Biochemist: An arginine projects from a strand at the binding site of our target, a GNAT family N-acetyltransferase from Dietzia cinnamea.

The target sequence: PAGGGVTALPPRGGHVFVAEQDCPYAEIDDVDADPGTTHLLARGSGGELVATLRVFADDAADGLMHVGRVCTAPSWRGRGIAADLIRRALELCGDRPVEIGAQAHLERWYEQFGFVRCGQDYIDGRIPHLPMRRDLLG

The starting 73-residue minibinder: NLSSDDYEIFLIRTLEDLKEFLKSLNVKPSEKGLKALFSYIKKGELSVSSGAFRVEKGKLIVPFDDGKEFEVN

Here is the predicted structure of the unmutated complex.
Amino acid sequence: PAGGGVTALPPRGGHVFVAEQDCPYAEIDDVDADPGTTHLLARGSGGELVATLRVFADDAADGLMHVGRVCTAPSWRGRGIAADLIRRALELCGDRPVEIGAQAHLERWYEQFGFVRCGQDYIDGRIPHLPMRRDLLG
Amino acid sequence: NLSSDDYEIFLIRTLEDLKEFLKSLNVKPSEKGLKALFSYIKKGELSVSSGAFRVEKGKLIVPFDDGKEFEVN
Repeated sequence: PAGGGVTALPPRGGHVFVAEQDCPYAEIDDVDADPGTTHLLARGSGGELVATLRVFADDAADGLMHVGRVCTAPSWRGRGIAADLIRRALELCGDRPVEIGAQAHLERWYEQFGFVRCGQDYIDGRIPHLPMRRDLLG
Repeated sequence: NLSSDDYEIFLIRTLEDLKEFLKSLNVKPSEKGLKALFSYIKKGELSVSSGAFRVEKGKLIVPFDDGKEFEVN
């Protein structure tokens, strides 16, 4: 799989982000590095990044959590990876309420985790979405 | 435990989490490289497109959106 893509190519775009950038975080990096967002990454045995999502606390609503940016690499779909990531994200959230912006065609799929519609559909990136909420203490 | 035969799930919340993830790829980045990668991940959306994490000449190449790659030293 991705191992076949290791031909020694320079970075595309000609810009290297890493070593040439000044990064003066001498003493407070751990505080800055934990803004309340957790990224869940699924890595394949060959080193592939096969799925991701992120989890974070709402800025204003006490106890409310958000899960977003759920995606799975095309060649890895159909294996339940997104469901595994969602379940792990919900474990992290505990009994706190969780909201997502779900693609509209996935409403029924998200219901299996306890999410229910909580507002009107909207468009994001040309794709219909709906807000859904999971609240175990309802 | 959500690790399966085909993939493993990692939680990245802190720099130490990222360091452990890279260690699983047999990569030991510099402190500066680690912080730069973490900042990029924190800002953005990781791409699940065609690339893989790989190592060339002691550097980690990370596949991000739009085919952007970045080296961690």

How do they meet?

Structural biologist: Every structure and outcome here is predicted; nothing comes from binding measurements. That arginine is target R43. The binder's first strand pairs with its strand, and binder E8 forms a salt bridge to it. Each design builds on the best design so far, and only improvements carry forward.

Biochemist: Does Y7->R with R13->Y weaken or strengthen the association?

Structural biologist: It is predicted to weaken it. Binder Y7 lies against target I81 and hydrogen-bonds to D84, while binder R13 only grazes target T37 and T38. The variant has no reliable pose, and neither mutation can be singled out.

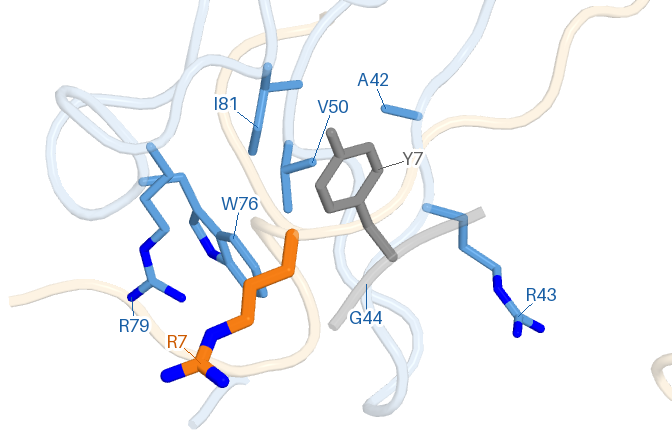
Y7->R overlaid on the earlier pose near target W76, R79 and I81, with the old side chain gray, the new orange and target residues blue. The close-ups each come from a single predicted structure, whose polar contacts are dashed; the text goes by what most predictions agree on, which may be fewer bonds.

Biochemist: Is E8->M with I12->Q worse at binding than the best design so far?

Structural biologist: Yes, far worse in the prediction, with no dependable pose. Methionine cannot make the salt bridge to target R43, and glutamine puts a polar group where isoleucine meets target L41. Either could matter.

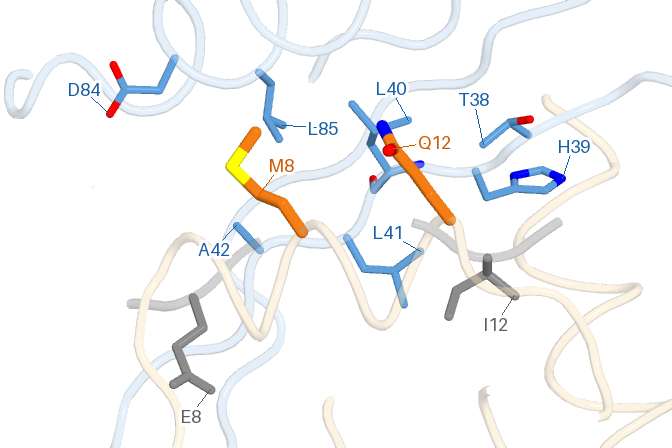
I12->Q and E8->M overlaid on the earlier pose near target H39, L40 and L41.

Biochemist: Does T14->Q retain less affinity?

Structural biologist: Yes, it is expected to retain less. Neither side chain at this loop position touches the target steadily. The binder shifts, and its F21 leaves target L41, but the local contacts offer no explanation.

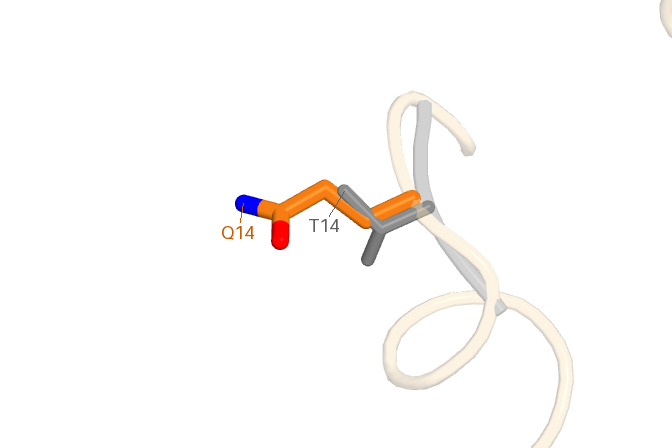
T14->Q with the old binder overlaid on the new pose and no target residue close enough to draw.

Biochemist: Is binding lower or higher after D6->I with F10->T?

Structural biologist: Lower, as modelled. The binder gives up the loop charge that pairs with target R79 and the strand ring that rests on target R43. The new pose is uncertain, as is each mutation's share.

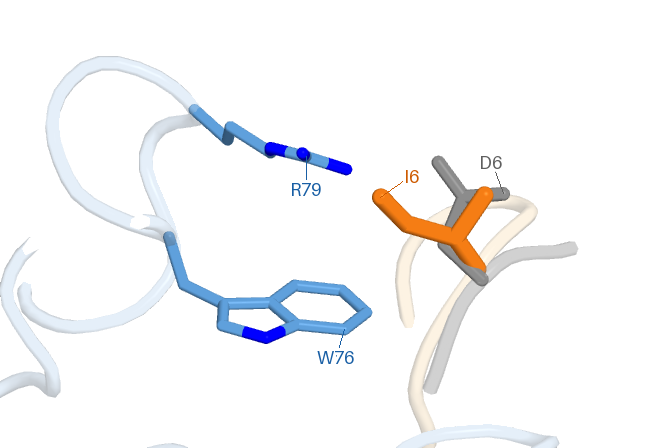
D6->I overlaid on the earlier pose near target W76 and R79.

Biochemist: Tell me what L2->M with L11->T does to affinity.

Structural biologist: It leaves predicted affinity about unchanged. Binder position 2 hardly participates either way. On the first strand, T11 still touches target L40, loses target T38, and trades packing against target R88 for a hydrogen bond, which may compensate.

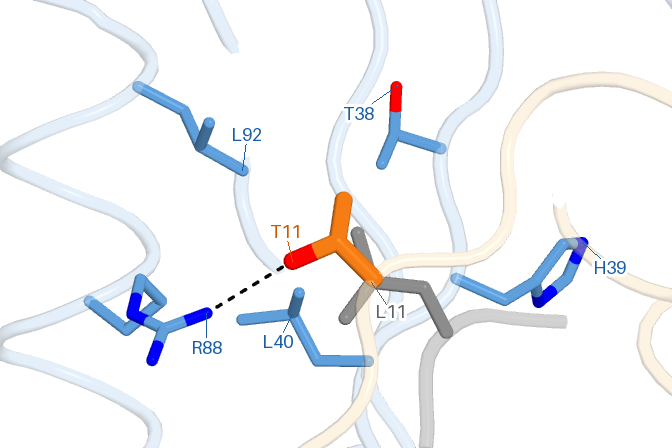
L11->T beside target T38, L40 and R88.

Biochemist: Does F10->W weaken or strengthen the association?

Structural biologist: Neither, by the prediction. Tryptophan keeps the backbone hydrogen bond with target L41 but no longer rests on target R43, suggesting that this ring contact is dispensable.

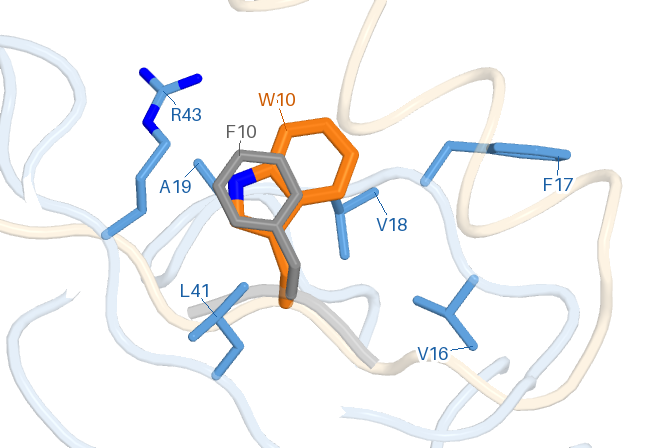
F10->W near target L41 and R43, with the old binder overlaid on the new pose.

Biochemist: Is F53->Q with E69->D worse at binding?

Structural biologist: Yes, it is computed to be worse, and its pose is unresolved. F53, on the binder's second strand, covers target L49, while binder E69 has no steady contact. Losing hydrophobic cover is a plausible cause, though it isn't isolated.

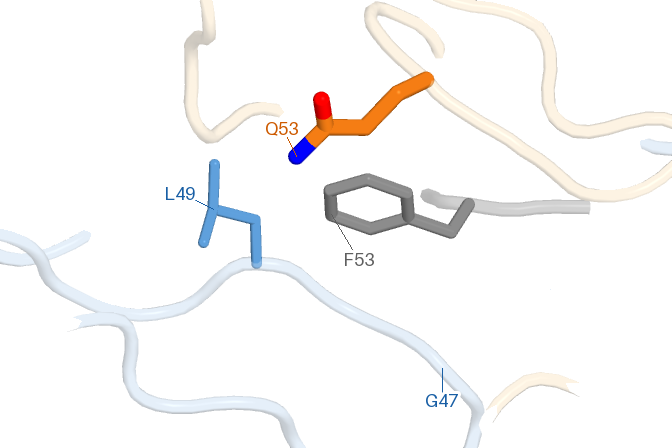
F53->Q overlaid on the earlier pose near target G47 and L49.

Biochemist: Does I41->L with V48->F retain less affinity?

Structural biologist: No, it is predicted to hold far more, and becomes the best design so far. On the binder's second helix, L41 meets target H39 as isoleucine does. In the following loop, F48 keeps valine's contacts with target L49, A51, C71 and A73 and adds V50 and T52. The pose shifts, and binder R13 gains a backbone hydrogen bond with target D34. The larger ring probably fills this mostly nonpolar patch better, but the credit belongs to the pair.

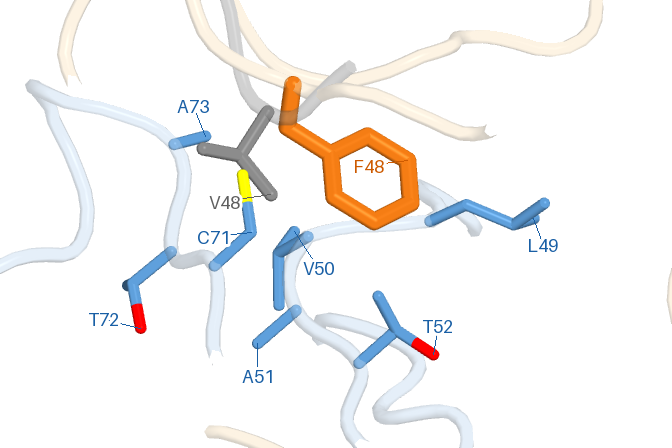
V48->F among target L49, V50, A51, T52, C71 and A73.

Biochemist: Is binding lower or higher after adding F21->M?

Structural biologist: Higher in the prediction, so it carries forward too. On the binder's first helix, methionine keeps the contacts with target L41 and L49 and drops that with R43. A flexible chain may fit those leucines better, although the contacts alone don't explain the gain.

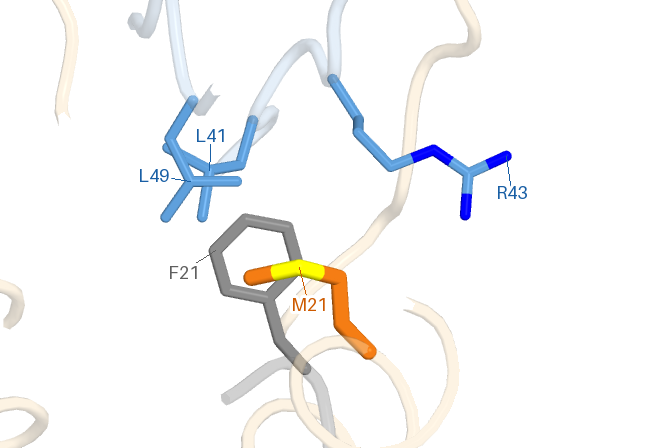
F21->M beside target L41, R43 and L49.

Biochemist: Tell me what E69->A does to affinity.

Structural biologist: It leaves computed affinity essentially unchanged. Neither residue, on the binder's fourth strand, contacts the target steadily, so that charge seems unnecessary.

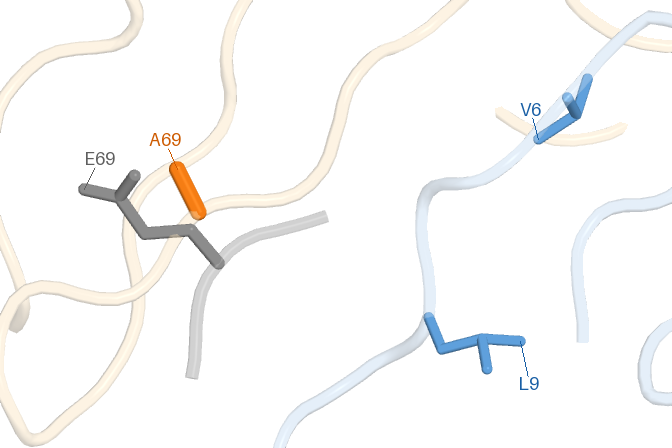
E69->A near target V6 and L9.

Biochemist: Does E8->Y with F53->W weaken or strengthen the association?

Structural biologist: It greatly weakens the modelled association. Both positions keep their backbone hydrogen bonds, but tyrosine loses the salt bridge to target R43. The pose shifts, parting binder R13 and L15 from target D34 and D32.

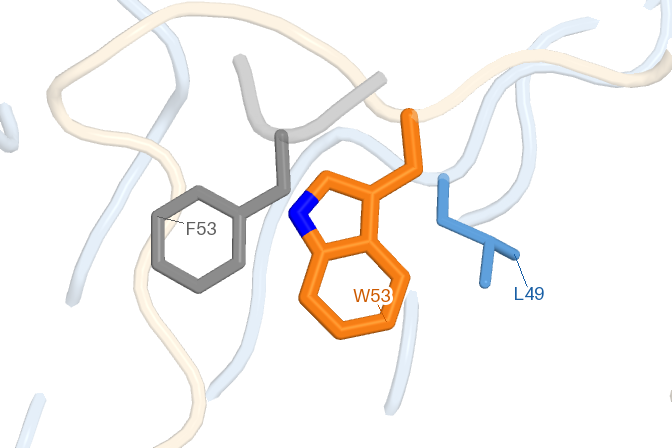
F53->W, in the design with E8->Y, beside target L49.

Biochemist: Is F53->W alone worse than the best design so far?

Structural biologist: Yes, its predicted binding is worse. Tryptophan still covers target L49, yet those same contacts with target D32 and D34 disappear. The bulkier ring may nudge the binder away from that loop.

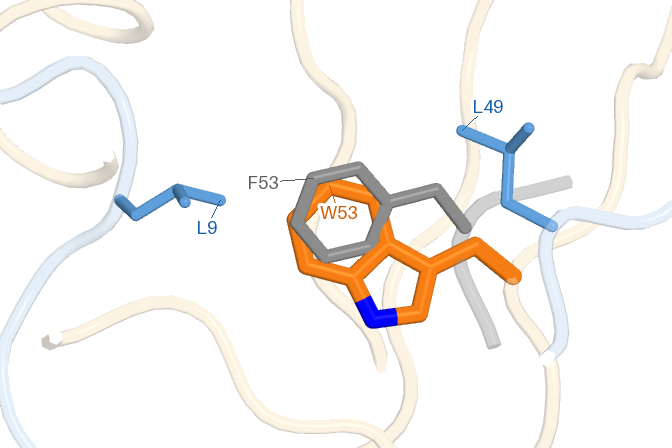
F53->W near target L9 and L49.

Biochemist: Does E8->Y with S47->P retain less affinity?

Structural biologist: Yes, far less, as computed. The bridge to target R43 goes again, along with backbone bonds to target D32 and D34 and binder K35's bridge to target D30. Binder position 47 only brushes the target either way, though proline might constrain the loop carrying F48.

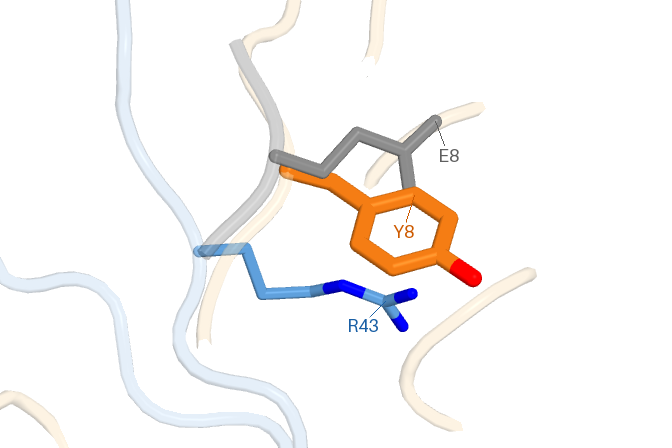
E8->Y, in the design with S47->P, beside target R43.

Biochemist: Is binding lower or higher after E8->Y alone?

Structural biologist: Predicted binding is lower. The backbone bond with target R43 survives and the salt bridge doesn't, which points to the negative charge. Both paired designs fare worse still, so their other mutations probably add to the cost.

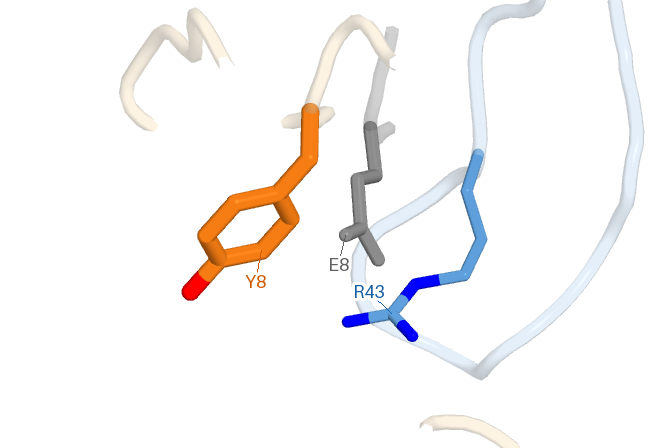
E8->Y beside target R43.

Biochemist: Tell me what A52->P does to affinity.

Structural biologist: Expected affinity stays about the same. This binder loop position keeps touching target E48 and exchanges target V50 for A73 and W76, apparently an even trade.

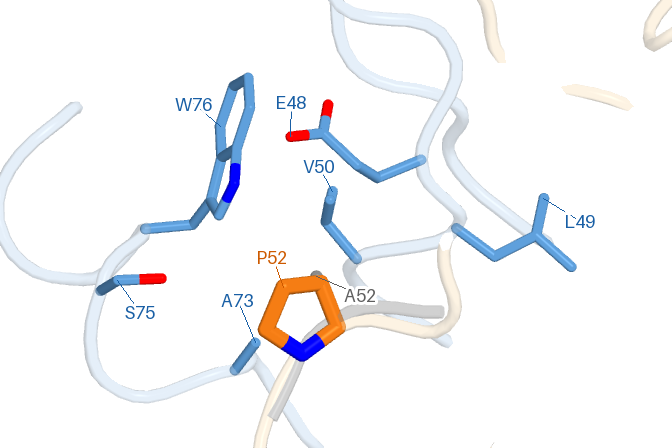
A52->P among target E48, V50, A73 and W76.

Biochemist: Does L2->S with G33->Q weaken or strengthen the association?

Structural biologist: It is predicted to weaken it sharply. Neither position has steady target contact before or after, but binder K35 and A36 lose target D30 and I28. Replacing glycine might disturb the second helix, which carries them, but the cause is unclear.

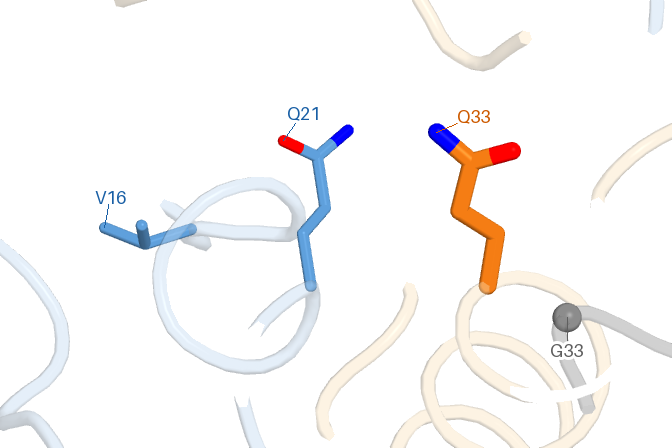
G33->Q near target V16 and Q21.

Biochemist: Is A36->Q with K43->R worse at binding?

Structural biologist: Yes, worse as modelled. On the binder's second helix, Q36 loses alanine's contact with target I28, and binder R43 loses lysine's hydrogen bond to the backbone of target E27. Larger side chains may fit poorly here, though their effects aren't separated.

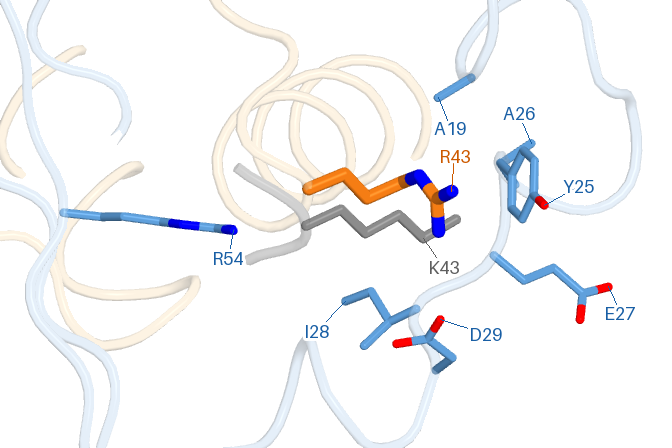
Binder K43->R near target Y25, E27 and R54.

Biochemist: Which design is best overall?

Structural biologist: The one carrying F21->M, I41->L and V48->F, predicted to bind far better than the start, with a confidently modelled interface.

Its sequence: NLSSDDYEIFLIRTLEDLKEMLKSLNVKPSEKGLKALFSYLKKGELSFSSGAFRVEKGKLIVPFDDGKEFEVN

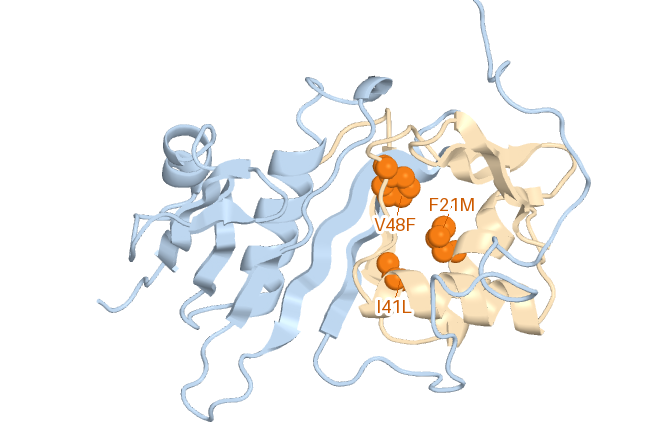
The final complex, with the target pale blue, the binder pale orange and the side chains changed from the start as orange spheres.

Biochemist: So what does this target want from a binder?

Structural biologist: The predictions favor a binder strand paired along target H39 to R43, with acidic E8 facing the arginine and nonpolar I9 and L11 against target L40. Around target L49 they favor hydrophobic binder residues: methionine at 21, phenylalanine at 53, and phenylalanine at 48, the last together with leucine at 41 against target H39. They also favor keeping the binder's R13, L15 and second helix against the target loop from E27 to D34.

They disfavor removing the charge at binder position 8, enlarging 53 to tryptophan, or enlarging 36 and 43 together. Even positions without steady contact call for care, since T14->Q lowers predicted binding.